# A minibinder for ribosomal protein uS8

The target is small ribosomal subunit protein uS8 from Candidatus Woykebacteria.

Target sequence: MISDPIADMLTTIKNGYMAKKEVVRVPSSEFKKKLLKKLVDLEYIKSVIVDDSGKKIDIELLYRNSSPGIVRVKRISKPSLRVYVSKKRLPKVSLLSTIILSTPAGLLTAFEARGKGVGGEVICEVW

Starting binder sequence: HEVTKEEIREYINIVERAARKLKYYRKIGREENTEELREELKEAIEEFKELLEELRELIEEYRKQ

This is the structural model for those sequences.
């Protein structure tokens, strides 16, 4: 089995929401910090704190009237099979989910990527 | 089948998340103000109206039970 730390983190977050946890913890990496910051900005999670050692990230989960901030996740591009799209093949925006890409301009939603005229690697979809 | 209070509450949550997402898209659309984004935002607004109508129909169906 090929390791996928991003898929592992997304699963940990989803499982945390299913168990009604307030905080989950994952190993730190620079890419994870960037993705989690994007999820905070999109209000899918509440906050992110790197612990004093810098090796772990504490992820505070977000609930509104007991409703979880994330109900589903999908890892799209995986180490075993990368998925890239050009700007012309960017998925159409949806109000029900968010697709996040890794682009030359950073981590962007598909809507932001279209506005900046870039394509990229399709990282995940979040509901 | 019978519409439940839980189904209505779940749909309200969906609508609330959609509303926040639409607010986000409007912000980005103002910053990047392109014809492509304006058209896509128009479609998103129509999607939101459909969600509201579905919620309204669900509530009306519940009240008829």

All structures and binding effects described here are computed, not measured.

## The binder's helices along the target's Phe111 and Leu95

The first candidate carries p.Ile28Thr, and its predicted effect is inconsequential. Like isoleucine, threonine at this position in the binder's first helix rests against the target's Phe111 and Glu112, so a smaller branched side chain apparently suffices. The starting design remains the parent, the best design so far, on which each candidate is built.

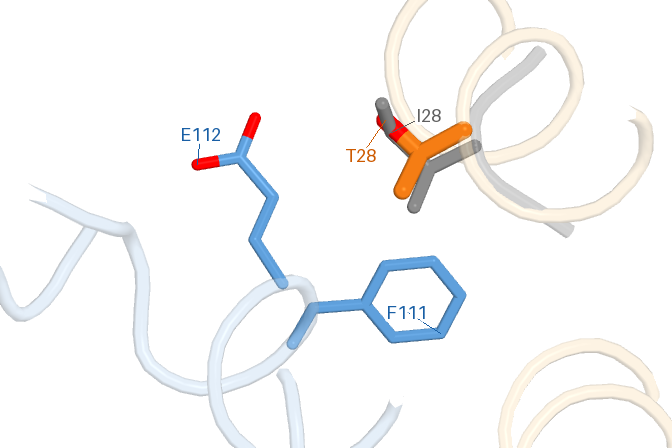
Binder replacement p.Ile28Thr beside target Phe111 and Glu112, with the old side chain gray, the new one orange and target residues blue. Throughout, dashed lines are the polar contacts of just the one model drawn; the discussion ignores those that don't recur across predictions.

Together, p.Arg9Lys, p.Tyr25Ser and p.Leu52Lys likely make a looser binder than the parent. Binder Tyr25 lies against target Val93, Leu95 and Phe111 and hydrogen-bonds to the Ser94 backbone; serine keeps only the Phe111 contact. Binder positions 9 and 52 make no lasting contact, so losing the ring is the plausible, though not isolated, cause.

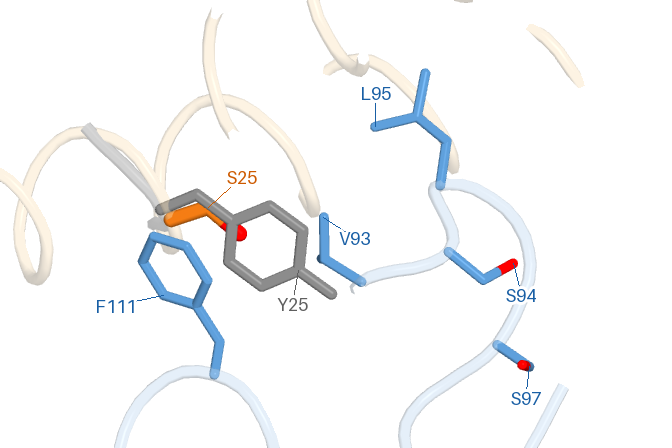
Binder p.Tyr25Ser with target Val93, Ser94, Leu95 and Phe111.

For p.Arg17Ile, the prediction is a regression from the parent. Binder Arg17 only grazes target Ser67 and Pro68, and isoleucine only grazes Leu95. Binder Glu47 loses its hydrogen bond to the target's Leu95 backbone, but the contacts at position 17 itself explain little.

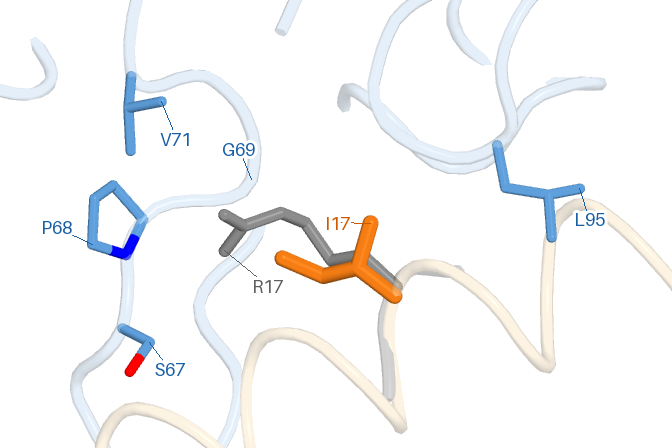
Binder p.Arg17Ile near target Ser67, Pro68 and Leu95.

If the binder acquires p.Glu36His, p.Leu37Glu and p.Glu47Asp in its second helix, the complex is expected to be less stable. His36 gains contact with target Arg114, while Glu37 loses it and brings a charge beside target Phe111. The shorter Asp47 gives up the hydrogen bond to the target's Leu95 backbone. Either loss could contribute.

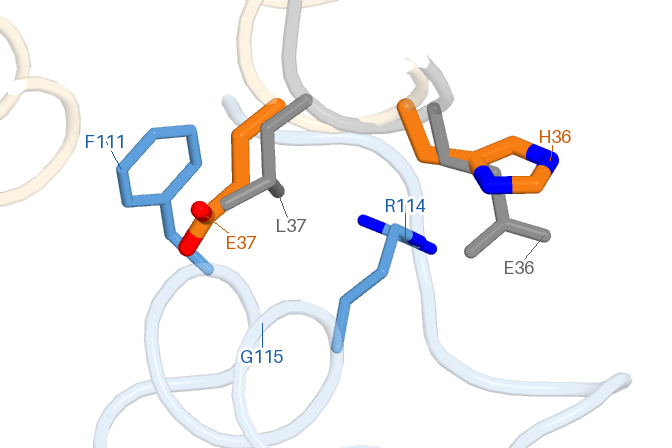
Binder p.Leu37Glu and p.Glu36His with target Phe111, Arg114 and Gly115.

Following p.Ala18Phe, the modelled complex shows greatly impaired binding. Both side chains meet target Leu95, but with phenylalanine, binder Leu22 loses touch with that leucine and binder Glu47 loses its bond to the backbone there. Some contacts appear elsewhere, yet the ring probably crowds a spot that alanine already fills.

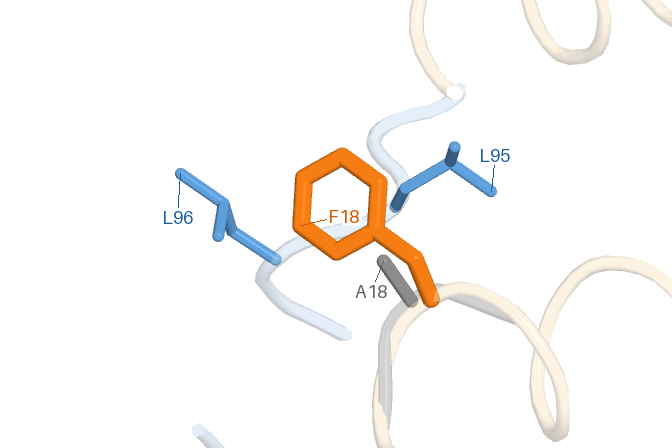
Binder p.Ala18Phe beside target Leu95 and Leu96.

With p.Ile14Met, p.Ile28Val and p.Glu43Asp, the binder's predicted hold is neither tighter nor looser. Binder Met14 reaches target Leu96, Val28 keeps the Phe111 and Glu112 contacts, and Asp43 loses a salt bridge to target Lys92. These effects may be small or may cancel, and the parent is still the starting design.

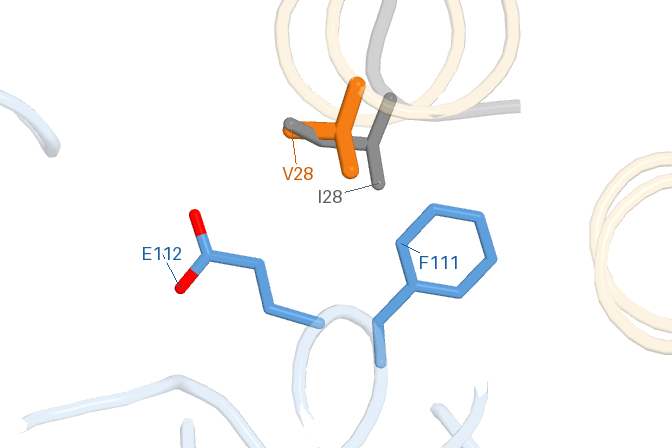
Binder p.Ile28Val against target Phe111 and Glu112.

## The binder's first helix and the target's loops

The p.Lys21Leu candidate is assessed next, and the computed verdict is beneficial. Binder Lys21 touches target Leu95 and hydrogen-bonds to Tyr44, Thr98 and the Ser97 backbone. Leucine keeps only the Leu95 contact, while binder Tyr24 gains a hydrogen bond to target Lys38. Stripping water from a charged amine is costly, and lysine's bonds may not repay that cost. This candidate becomes the parent.

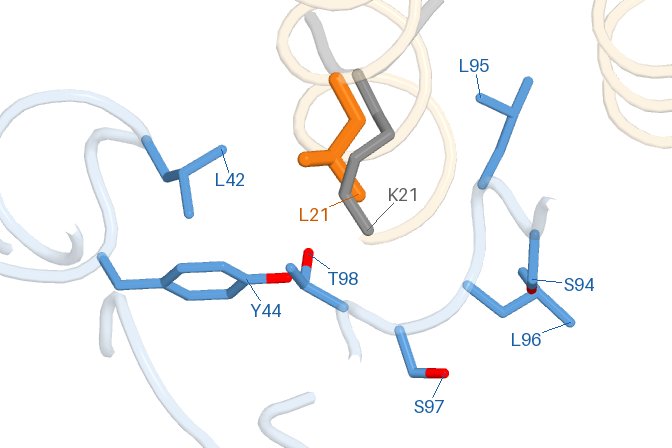
Binder p.Lys21Leu among target Tyr44, Leu95, Ser97 and Thr98.

The replacement p.Lys5Glu likely leaves binding about where it is in the parent. Neither side chain makes lasting contact with the target, which is probably why reversing the charge matters little. It is not kept.

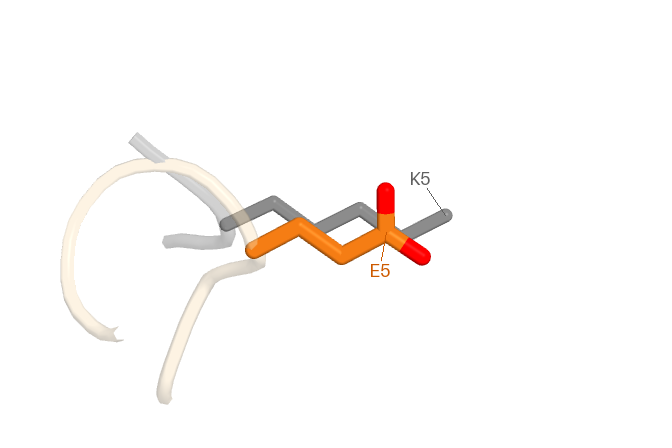
Binder p.Lys5Glu, with no target residue close enough to draw.

Combining p.Asn13Lys, p.Arg17Trp and p.Leu37Val gives a predicted step back from the parent. Binder Lys13 retains a hydrogen bond to target Ser67, and Trp17 settles against target Tyr44. However, binder Val37 falls short of target Arg114, and binder Glu43 loses its salt bridge to Lys92. No single replacement can be blamed.

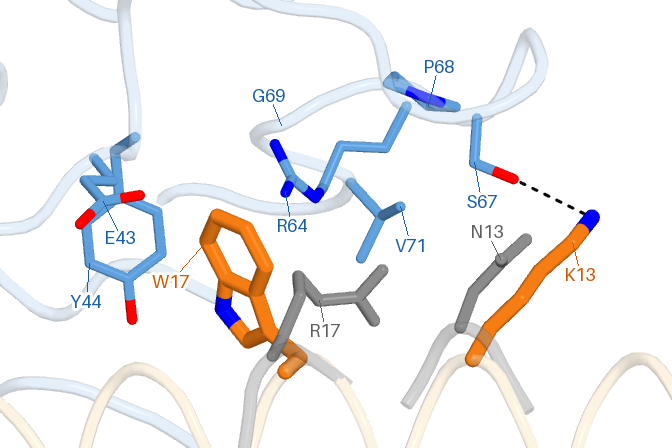
Binder p.Arg17Trp and p.Asn13Lys near target Tyr44, Arg64 and Ser67.

With p.Ala18Val in the binder, the complex is expected to be less stable. Valine still touches target Leu95, but binder Glu47 loses both its packing and its backbone hydrogen bond there, and the Glu43 salt bridge goes too. Together with the phenylalanine result, this suggests that position 18 has little room beyond a methyl group.

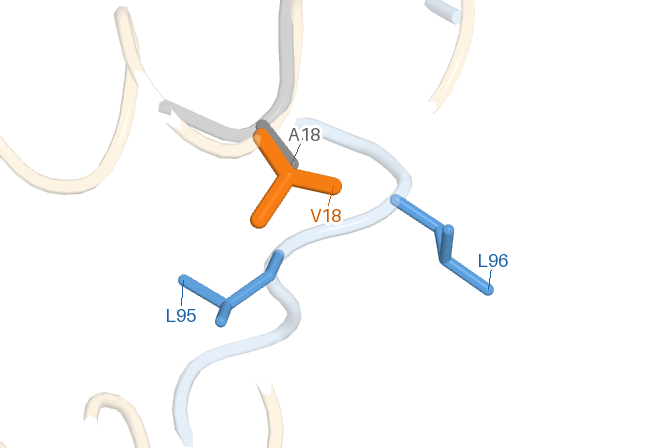
Binder p.Ala18Val beside target Leu95 and Leu96.

## The target's surface from Val93 to Lys116 and its borders

After p.Ala44Leu, the modelled complex shows improved binding. Binder Ala44, in the second helix, reaches only target Leu95, whereas leucine spans Val93, Ser94, Leu95 and Phe111. Binder Glu47 gains a hydrogen bond to target Ser94 as binder Glu40 loses one to the Val93 backbone. This alanine, unlike Ala18, seems to leave a nonpolar space unfilled. The leucine joins Leu21 in the new parent.

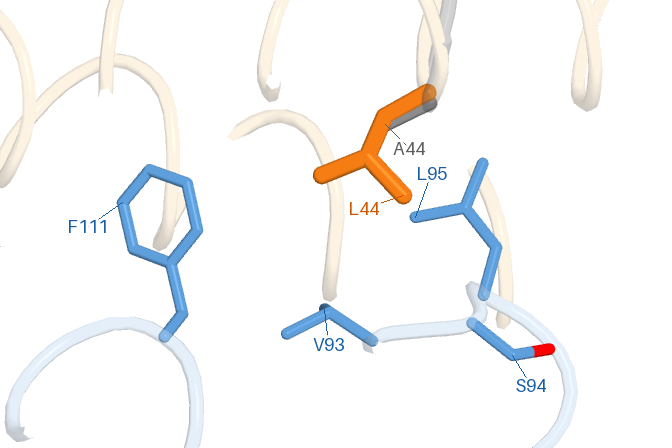
Binder p.Ala44Leu with target Val93, Ser94, Leu95 and Phe111.

The combination of p.Tyr25Ser, p.Glu40Leu and p.Phe48Tyr makes the predicted hold far looser. The candidate cannot be placed reliably on the target, so its contacts are unknown. In the parent, binder Tyr25 covers target Val93, Leu95, Thr109 and Phe111, Glu40 pairs with Arg114, and Phe48 meets Leu95. Serine at 25 now appears in two weakened candidates, though never alone.

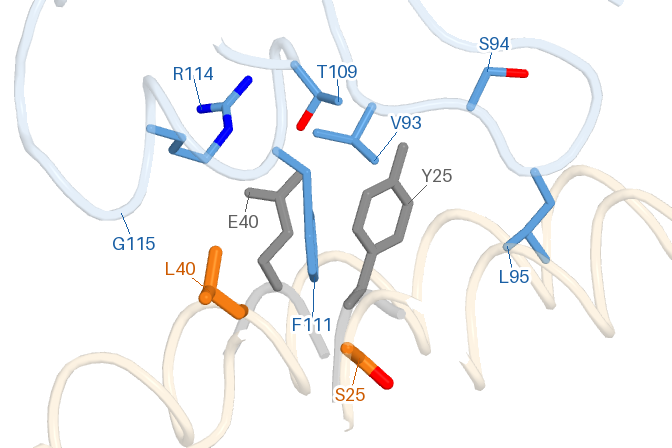
Binder p.Tyr25Ser and p.Glu40Leu with target Val93, Leu95, Phe111 and Arg114.

For p.Arg17His, the computed verdict is inconsequential. Binder Arg17 merely brushes the target, whereas histidine lies against target Tyr44 and hydrogen-bonds to it. Meanwhile, binder Glu47 loses its bond to target Ser94. A new contact need not bring a net gain, and the parent keeps its arginine.

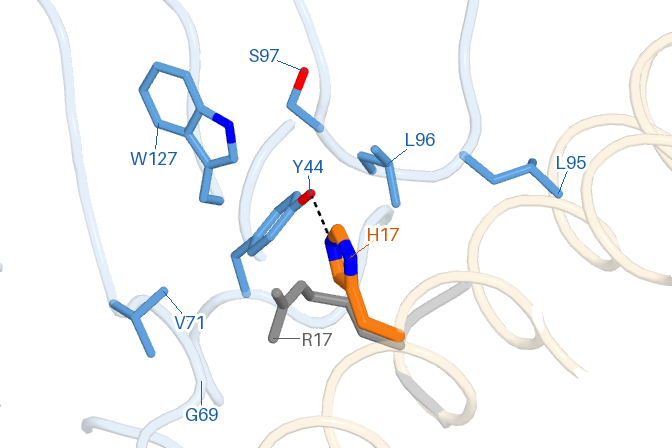
Binder p.Arg17His near target Tyr44, Gly69, Val71 and Trp127.

Introducing p.Tyr24Ile, p.Glu40Asp and p.Leu41Asp likely makes a far looser binder, and no dependable bound arrangement emerges. In the parent, binder Tyr24 hydrogen-bonds to target Lys38 and Glu112, while binder Glu40 and Leu41 touch Phe111. Removing the tyrosine's hydroxyl and placing short, charged side chains by that ring could both be costly, but their shares cannot be separated.

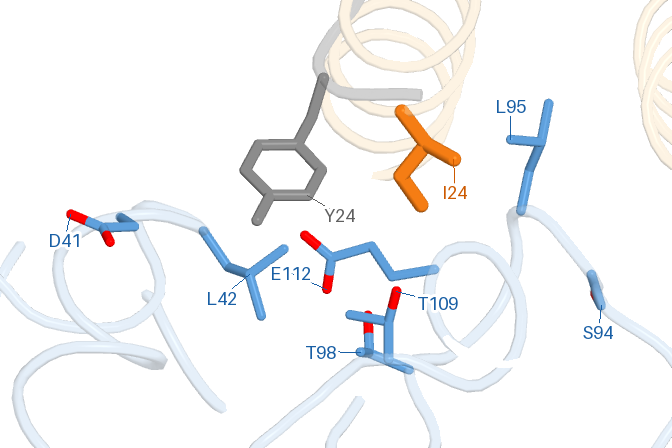
Binder p.Tyr24Ile, overlaid on the parent's pose, near target Asp41, Leu42, Thr109 and Glu112.

With p.Glu32Ile, p.Leu37Ala and p.Glu40Leu, the prediction is an improvement on the parent. Binder Ile32 trades a salt bridge with target Lys116 for packing against Glu112, Gly115 and Lys116. Leu40 likewise gives up a salt bridge with target Arg114 but still lies against it and Phe111. Ala37 only skims the target, and binder Thr34 gains a hydrogen bond to the Gly115 backbone. A closer, less charged fit may outweigh the ion pairs, though the credit belongs to the set. All three enter the parent.

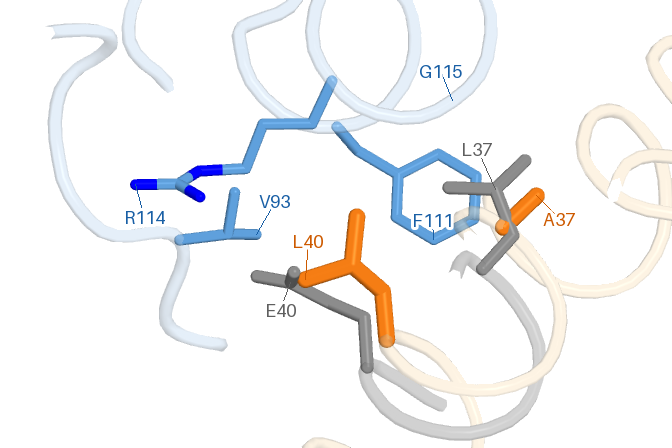
Binder p.Glu40Leu and p.Leu37Ala with target Val93, Phe111, Arg114 and Gly115.

Should the binder acquire p.Ala37Phe, the complex is expected to be less stable. The ring makes fuller contact with target Phe111 and Gly115, but binder Ile32 loses its contacts with Glu112, Gly115 and Lys116. In this parent, bulk at 37 seems to hold the neighbouring isoleucine away from the target, so the alanine stays.

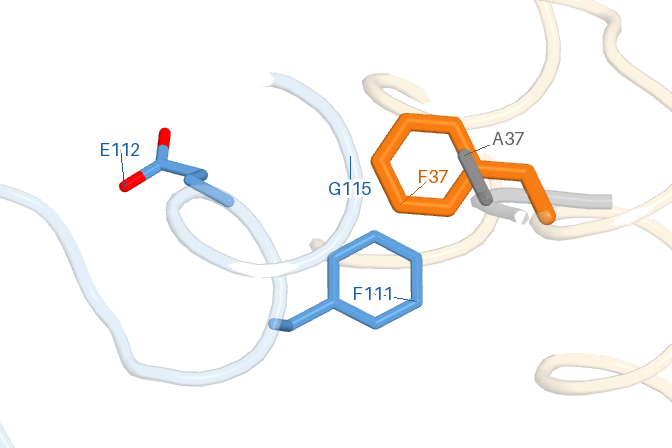
Binder p.Ala37Phe beside target Phe111, Glu112 and Gly115.

## The whole interface

The best design carries p.Lys21Leu, p.Glu32Ile, p.Leu37Ala, p.Glu40Leu and p.Ala44Leu. It is predicted to bind far better than the starting design, with a confidently modelled interface.

Final binder sequence: HEVTKEEIREYINIVERAARLLKYYRKIGREINTEEARELLKELIEEFKELLEELRELIEEYRKQ

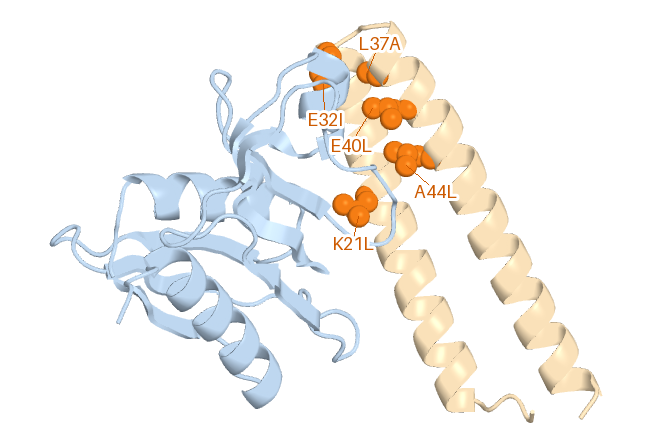
The final complex, with the target pale blue, the binder pale orange and side chains that differ from the start as orange spheres.

The predictions favor a largely nonpolar surface around the target's Leu95 and Phe111. Binder Ala18, Leu21, Leu22 and Phe48 surround Leu95, while Tyr25 and Leu44 reach both target residues, and Leu41 adds cover at Phe111. Leucine is favored over lysine at 21 and over alanine at 44, whereas position 18 does best as alanine.

Near the target's Arg114 and Lys116, the predictions favor binder Ile32, Ala37 and Leu40 as a group over the earlier salt bridges. Binder position 28 accepts smaller branched side chains. The polar contacts that seem worth preserving include binder Glu47 to the target's Leu95 backbone and binder Tyr24 to target Lys38.

The predictions argue against enlarging binder position 18, placing isoleucine at 17, or putting a ring at 37 alongside Ile32. More tentatively, since the evidence comes from combined replacements, they also discourage removing the binder's tyrosines at 24 and 25 or adding acidic side chains beside the target's Phe111.